# Designing an antibody against an NfeD family protein

The target is an NfeD family protein from Enterobacteriaceae, possibly just one domain of it. The binder is an antibody Fv, made of heavy-chain and light-chain variable domains.

Target sequence: VSRFKGKEFTLSDDIVNGKGQLLIGDTFWPVETLHNENYPAGTRVIVTDMQGITLKVMTIEDKNENKE

Starting design: VH: QVQLQQPGAEVVKPGASVRLSCKASGYTFTDHSYNWVKQRPGQGLEWIGNILPGFDIVNHNEKFKSKATLTADTSSSTAYMQLSSLTSDDSAVYYCARASAAERGFAYWGQGTTLTVSS VL: DVQMTQSPASLSVSVGETVTITCRASENINKLLAWYQQKQGKSPQLLVYAASNLVAGVPSRFSGSGSGTQYSLKINSLQSEDFGSYYCQHFYIPLHTFGSGTKLEIK

Folding the sequences together gives this model.
Amino acid sequence: VSRFKGKEFTLSDDIVNGKGQLLIGDTFWPVETLHNENYPAGTRVIVTDMQGITLKVMTIEDKNENKE
Amino acid sequence: QVQLQQPGAEVVKPGASVRLSCKASGYTFTDHSYNWVKQRPGQGLEWIGNILPGFDIVNHNEKFKSKATLTADTSSSTAYMQLSSLTSDDSAVYYCARASAAERGFAYWGQGTTLTVSS
Amino acid sequence: DVQMTQSPASLSVSVGETVTITCRASENINKLLAWYQQKQGKSPQLLVYAASNLVAGVPSRFSGSGSGTQYSLKINSLQSEDFGSYYCQHFYIPLHTFGSGTKLEIK
């Protein structure tokens, strides 16, 4: 069910128009950002929710960054 | 060396259940998904579903959701598919297959198990 | 759900001819498409991944192309060992649907 929630991943491809894909193991999963944000491949993200097979993600914010 | 080992044949009676196995070797079992594919004689390939043991997640083709139960045993590096309430329509070759993230396709296939449902 | 429509269902052709097999996806699959060859009595063999990348050892007469919803496998100068069945498959979402297949037969 919510086995992805709270887990961190690295984007395999860009998120464009708030939509993209995340490689988990050897399988791609559709992802969407919370507010249609775009992020490049290589960005670390955290899964916040799952709607159907679509994973909702946001960036991992470290202690040196003030971003959404 | 990546290998997926399947028994060659199973013969079962209508109404029974059978559990097909796919033993993986040559890599870390939990890093990959295990996909099951049905092929009836002279017919095309049908994707049944997969299991991601590292995340304890199963996905099914809706057609097979009530027919097939996918499990895995990480201690033996073996994926399983149980087929229930067998009929002659279930007679087929069943393959297990593994995708490769780098290749983005099923690069590794078992030899398939030929299931015969016969009275 | 992503549905794959593969055509033609069968072809009867001669050695030396050029063959094109197509797959149409019901939505953009971002080149996440593979092609397989299956000879009678054998497991499928991966030929092409990510729409256009040939697996090592696959002859160069095979080529994959396409983007978005439309994809093709082309076989130039068909050889006798190329007869068999061909399948496309998408990897865009965790439900990895195959195309219906194309049987390539010698004329």
């Amino acid at each position: 069910v919510s086995r992805f929630k709270g887990k961190e991943f690295t984007l395999s491809d860009d998120i464009v128009n708030g939509k993209g894909q995340l490689l988990i193991g050897d399988t791609f999963w559709p992802v969407e950002t919370l507010h249609n944000e775009n992020y490049p491949a290589g960005t670390r993200v955290i899964v916040t929710d799952m709607q159907g097979i679509t994973l909702k993600v946001m960036t991992i914010e470290d202690k040196n960054e003030n971003k959404e | 060396q990546v290998q997926l080992q399947q028994p060659g044949a199973e013969v079962v009676k209508p109404g029974a259940s059978v559990r097909l196995s796919c033993k993986a070797s040559g890599y870390t079992f939990t890093d990959h998904s295990y996909n099951w594919v049905k092929q009836r004689p002279g017919q095309g390939l049908e994707w049944i579903g997969n299991i991601l043991p590292g995340f304890d997640i199963v996905n099914h083709n809706e057609k097979f959701k009530s027919k097939a139960t996918l499990t895995a045993d990480t201690s033996s590096s073996t994926a399983y598919m149980q087929l229930s309430s067998l009929t002659s329509d279930d007679s087929a070759v069943y393959y297990c297959a593994r995708a490769s993230a780098a290749e983005r396709g099923f690069a590794y296939w078992g030899q398939g198990t030929t299931l015969t449902v016969s009275s | 759900d992503v549905q794959m429509t593969q055509s033609p269902a069968s072809l009867s052709v001669s050695v030396g001819e050029t063959v094109t097999i197509t797959c149409r996806a019901s939505e953009n699959i971002n080149k996440l498409l593979a092609w397989y060859q299956q000879k009678q009595g054998k497991s499928p063999q991966l030929l092409v991944y990510a729409a256009s990348n040939l697996v090592a050892g696959v002859p160069s007469r095979f080529s994959g192309s396409g983007s978005g919803t439309q994809y093709s496998l082309k076989i130039n100068s068909l050889q006798s060992e190329d007869f068999g069945s061909y399948y496309c498959q998408h990897f865009y979402i965790p439900l990895h649907t195959f195309g219906s297949g194309t049987k390539l037969e010698i004329k």

The site on the target spans strand residues Q21, L23, I24 and T27 through P30, and loop residues R3, F4, G25, D26 and I53. Numbering runs sequentially along each chain, not by an antibody scheme. All structures and outcomes here are computed predictions, plausible but untested by experiment.

## Light-chain I93N

Light-chain I93, in CDR-L3, rests against target P30 and I53. What happens when it becomes a polar asparagine?

The variant is predicted to bind more tightly and becomes the best design so far. N93 still meets I53, and light-chain L95 now does too. A smaller, polar side chain may let the loop settle more comfortably.

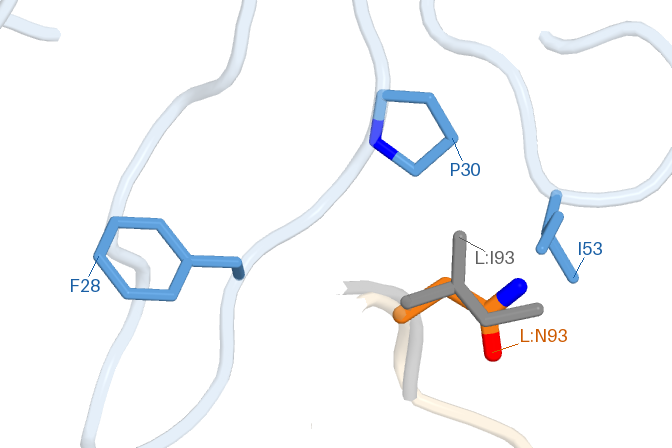
Light-chain I93N near target F28, P30 and I53, with the old side chain gray, the new one orange and target residues blue. Only one of the repeated predictions is pictured each time, with dashes for its possible hydrogen bonds; the discussion ignores those that don't recur across predictions.

## Light-chain N93T

Can threonine take over from light-chain N93 beside target I53?

Predicted binding is about the same, so asparagine stays. T93 keeps the I53 contact while light-chain L95 loses it, suggesting that small size or polarity at 93 matters more than the L95 contact.

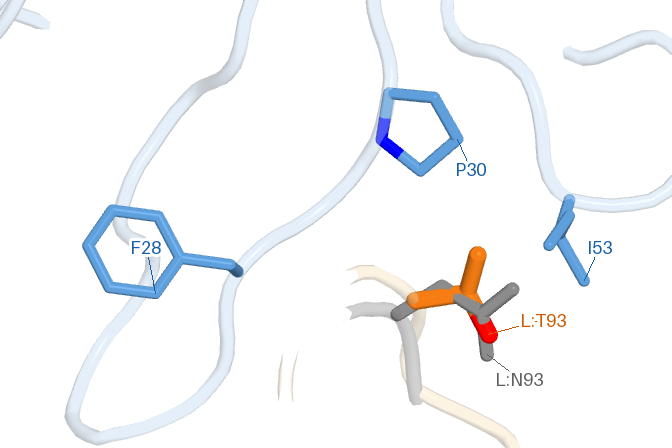
Light-chain N93T near target F28, P30 and I53.

## Light-chain Y92V

Light-chain Y92 hydrogen-bonds to target Q21 through its backbone. How does valine fare there?

It is predicted to bind much more weakly and is dropped. No reliable pose emerges. Although the bond uses the backbone, the large ring may hold that backbone in place.

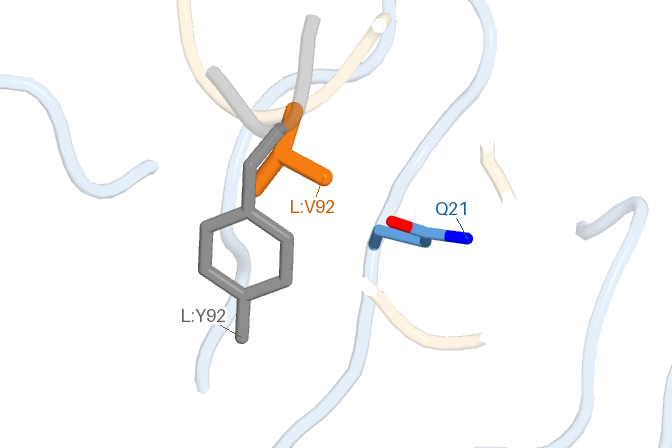
Light-chain Y92V near target Q21.

## Light-chain P94H

Light-chain P94 lies against target W29. What does histidine do in its place?

Predicted binding is far weaker, and proline remains. The complex cannot be modelled with confidence, but proline's compact ring probably both shapes the loop and fits the tryptophan.

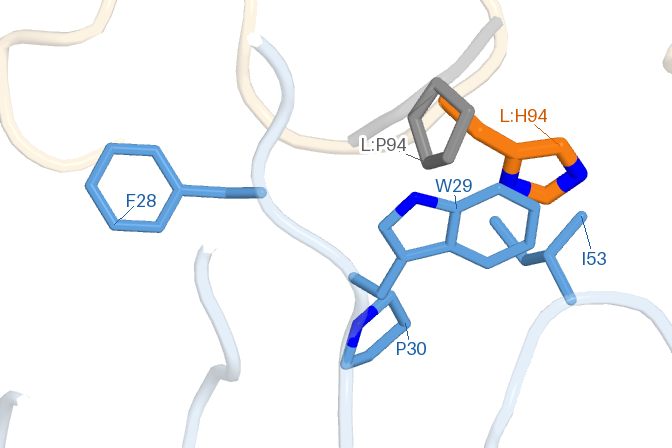
Light-chain P94H, overlaid on the earlier pose, near target F28, W29, P30 and I53.

## Heavy-chain I57V

In CDR-H2, heavy-chain I57 touches target F4 and W29. What follows from trimming it to valine?

Tighter binding is predicted, and the mutation is kept. V57 holds both aromatic contacts and adds target R3, while heavy-chain D56 stops packing against R3. This exchange does not clearly explain the gain.

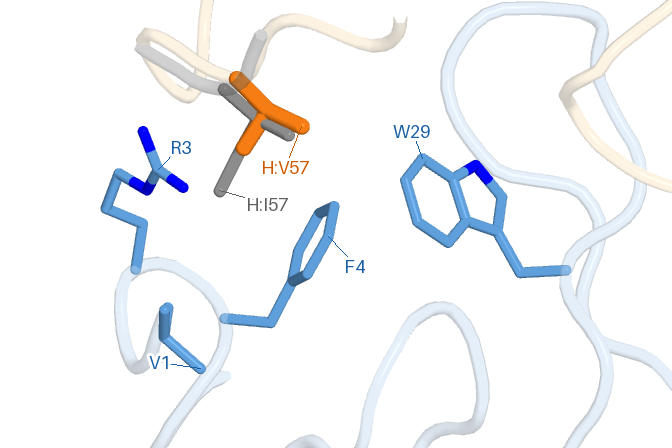
Heavy-chain I57V near target R3, F4 and W29.

## Heavy-chain R98E

Heavy-chain R98, at the base of CDR-H3, only grazes target D26. Does reversing its charge matter?

The variant is predicted to bind more weakly and is set aside. E98 has no stable target contact, and heavy-chain H32 loses its hydrogen bond to D26. A negative charge is probably unwelcome near this aspartate.

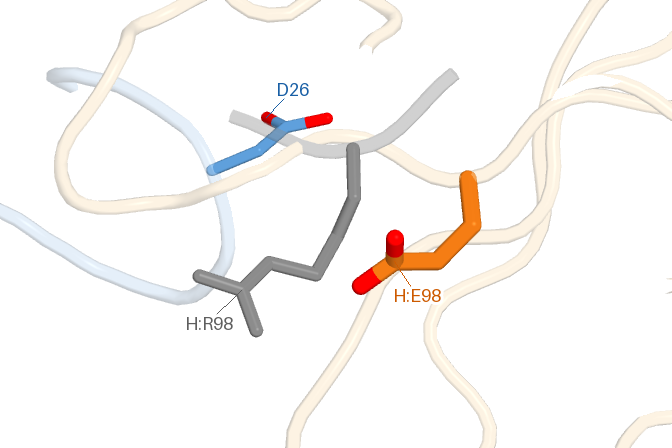
Heavy-chain R98E near target D26.

## Light-chain Y92F

Phenylalanine is tyrosine without the hydroxyl. How does it compare with light-chain Y92, whose backbone bonds to target Q21?

Predicted binding hardly changes, and tyrosine stays. The backbone bond survives. Taken with the valine trial, this suggests that the ring matters and the hydroxyl is dispensable.

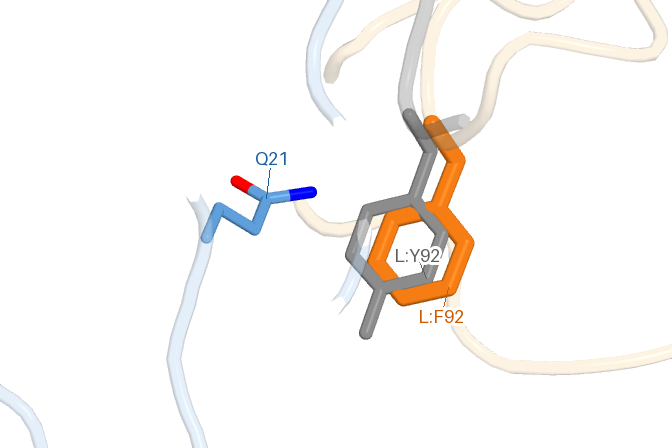
Light-chain Y92F near target Q21.

## Heavy-chain V57Y

Heavy-chain V57 sits against target R3, F4 and W29. What if it grows into a tyrosine?

The two designs are predicted to bind about equally, so valine is retained. Y57 trades R3 for target M50, and heavy-chain D56 forms a salt bridge with R3. There seems to be room for a ring, but no net reward.

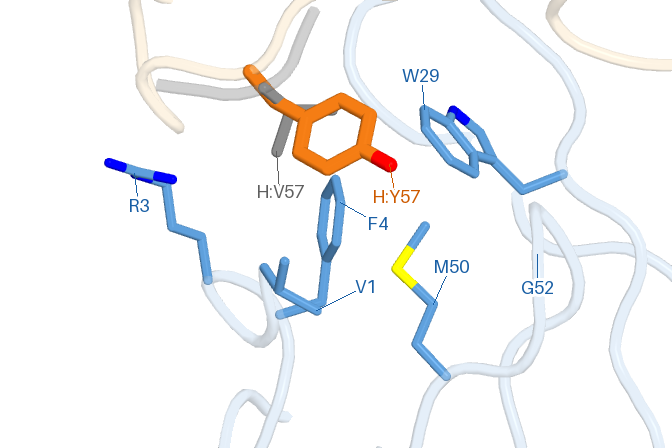
Heavy-chain V57Y near target R3, F4, W29 and M50.

## Heavy-chain L52M/A99K

Heavy-chain L52 touches target W29, and heavy-chain A99 touches target D26. What do longer side chains at both positions bring?

The pair is predicted to bind more tightly, and both mutations carry forward. Flexible M52 reaches target I24 and T27 as well as W29. K99 packs against D26 and hydrogen-bonds to its backbone, placing positive charge near the acid.

Elsewhere in the heavy chain, A102 meets target D26 and F28, and D56 gains a salt bridge to R3. H32 loses its bond to D26, and F55 leaves target K7 and F9. Either mutation, or both, could account for the gain.

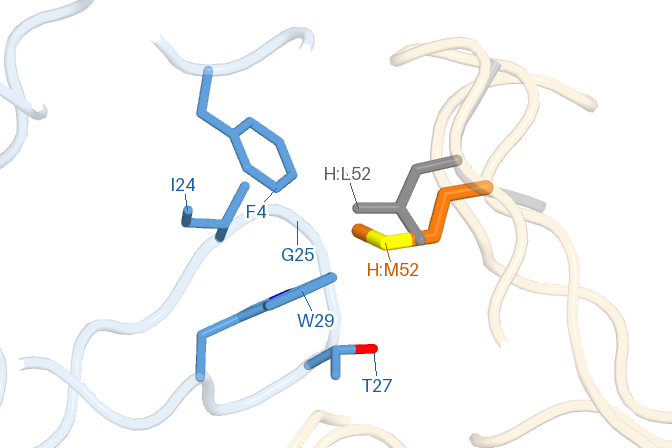
Heavy-chain L52M near target I24, T27 and W29.

## Light-chain P94I

Light-chain P94 now contacts target T27 and W29. How does hydrophobic isoleucine compare?

It is predicted to bind far more weakly and is discarded. I94 keeps those contacts and even adds target I53, though heavy-chain K99 no longer packs against D26. As with histidine, losing proline's backbone constraint may be the real cost.

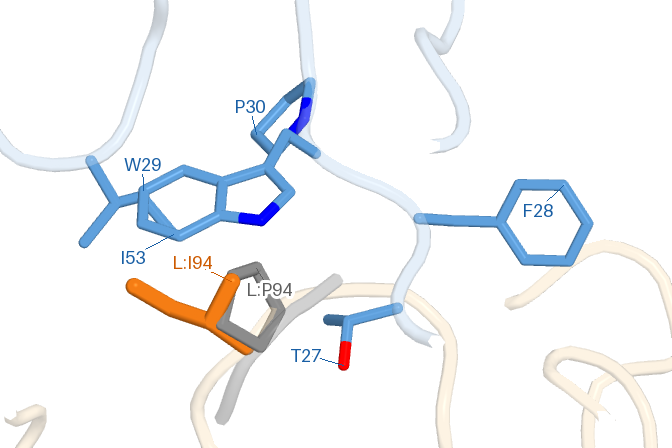
Light-chain P94I near target T27, W29 and I53.

## Heavy-chain V57Q

What happens if heavy-chain V57, against target R3, F4 and W29, becomes a polar glutamine?

No real change in binding is predicted, and valine stays. Q57 touches the same residues, so this position appears to accept quite varied chemistry.

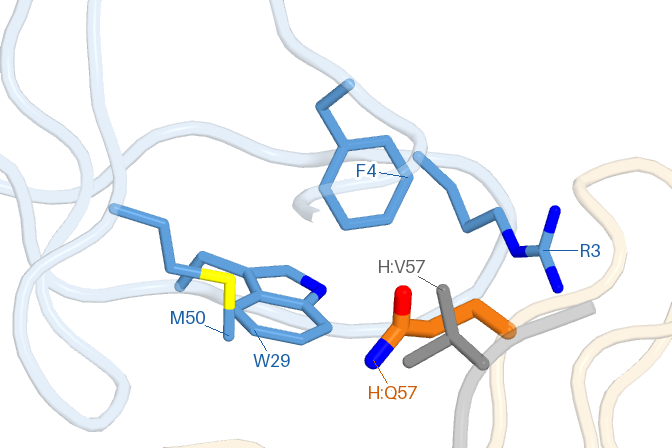
Heavy-chain V57Q near target R3, F4 and W29.

## Heavy-chain S33G

Heavy-chain S33, in CDR-H1, hydrogen-bonds to target D26 through both backbone and side chain. What does glycine make of this position?

Weaker binding is predicted, so serine remains. Only the backbone bond persists. Heavy-chain K99 gains a bond to target T27, but heavy-chain A102 loses D26 and F28, and light-chain N93 loses its contact with P30. The serine hydroxyl likely helps anchor the target's loop.

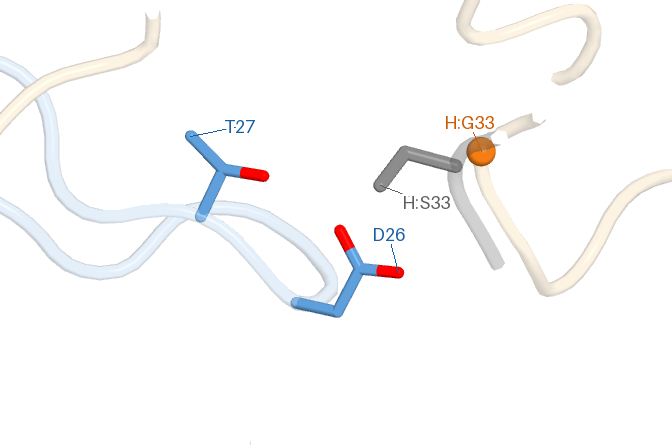
Heavy-chain S33G near target D26 and T27.

## Heavy-chain A102K

Heavy-chain A102 lies against target D26 and F28. What difference does a lysine make?

Very little: predicted binding is similar, and alanine is kept. K102 makes no lasting target contact, so the alanine's contacts probably contribute little.

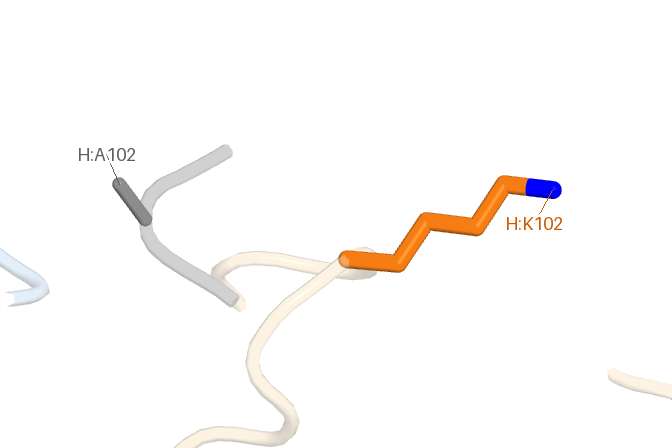
Heavy-chain A102K, with the old binder overlaid on the new pose and no target residue close enough to draw.

## Heavy-chain S33R/D56Q

Heavy-chain S33 bonds to target D26, while heavy-chain D56 packs against target R3 and forms a salt bridge with it. How do arginine and glutamine fare together?

The pair is predicted to bind much more weakly and is not kept. There is no trustworthy pose. Arginine may crowd D26, and glutamine cannot form the salt bridge, but this trial cannot separate the two effects.

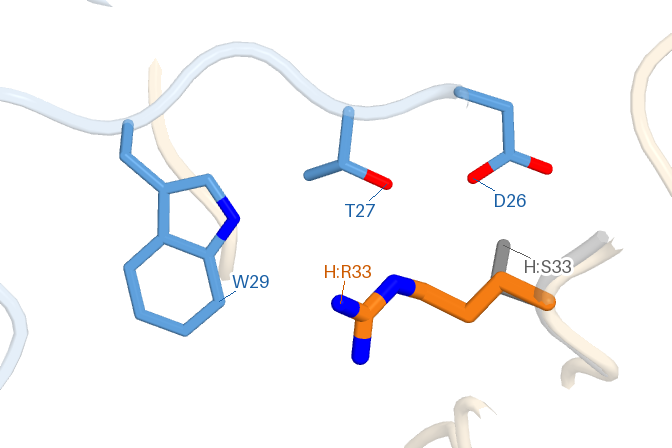
Heavy-chain S33R, overlaid on the earlier pose, near target D26, T27 and W29.

## Heavy-chain G54E

Heavy-chain G54 has no consistent contact with the target. What does glutamate do here?

Binding is predicted to stay about level, and glycine remains. E54 does not engage the target either, which probably explains the tolerance, although heavy-chain K99 stops packing against D26.

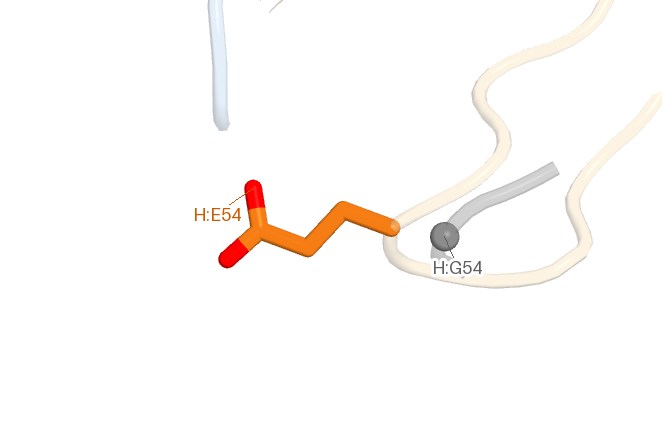
Heavy-chain G54E, with no target residue close enough to draw.

## Heavy-chain K99A/light-chain N93F

Heavy-chain K99 touches target D26 and bonds to its backbone, while light-chain N93 meets target P30 and I53. What comes of shrinking the first and enlarging the second?

Predicted binding falls sharply, and neither mutation is kept. The pose is too uncertain to interpret. Alanine gives up the lysine's bond, and phenylalanine may be too bulky. Earlier designs tolerated A99, which casts suspicion on F93, but neither change is isolated here.

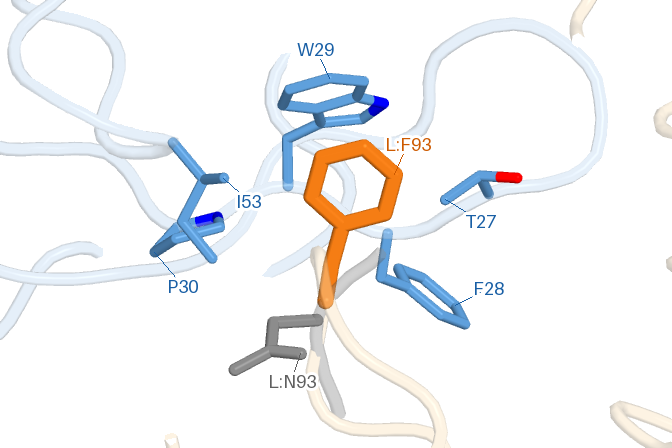
Light-chain N93F, overlaid on the earlier pose, near target F28, P30 and I53.

## What this target wants from a binder

The best design overall combines heavy-chain L52M/I57V/A99K with light-chain I93N. It is predicted to bind much more tightly than the starting design, with a confidently modelled interface.

Final design: VH: QVQLQQPGAEVVKPGASVRLSCKASGYTFTDHSYNWVKQRPGQGLEWIGNIMPGFDVVNHNEKFKSKATLTADTSSSTAYMQLSSLTSDDSAVYYCARKSAAERGFAYWGQGTTLTVSS VL: DVQMTQSPASLSVSVGETVTITCRASENINKLLAWYQQKQGKSPQLLVYAASNLVAGVPSRFSGSGSGTQYSLKINSLQSEDFGSYYCQHFYNPLHTFGSGTKLEIK

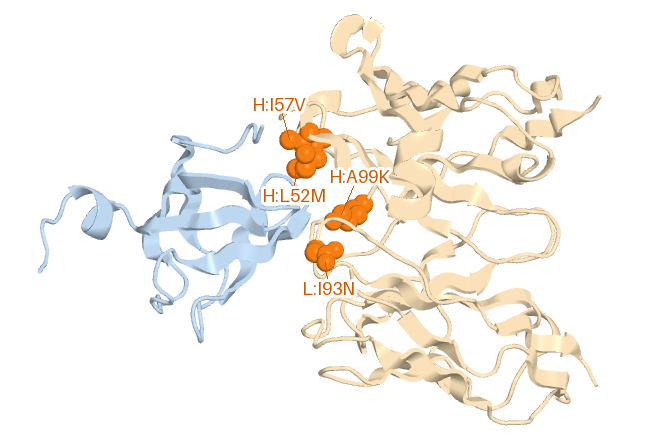
The final complex, with the target pale blue, the binder pale orange and side chains that differ from the start as orange spheres.

Around target D26, the predictions favor a small hydrogen-bonding serine at heavy-chain 33 and arginine over glutamate at heavy-chain 98. They also favor heavy-chain K99 together with M52, which packs against target I24, T27 and W29. Heavy-chain F55 covers target F4, I24 and G25, and acidic heavy-chain D56 pairs with target R3, though neither is tested alone. Heavy-chain 57 does about equally well with valine, tyrosine or glutamine, and heavy-chain 54 and 102 tolerate the charges tried.

In the light chain, the predictions favor an aromatic ring at 92 beside target Q21, a small polar residue at 93 near P30 and I53, and proline at 94 against T27 and W29. They argue against losing that ring or that proline, removing the hydroxyl at heavy-chain 33, or putting negative charge near target D26. Bulky residues at heavy-chain 33 and light-chain 93 are also suspect, though the evidence comes only from paired mutations.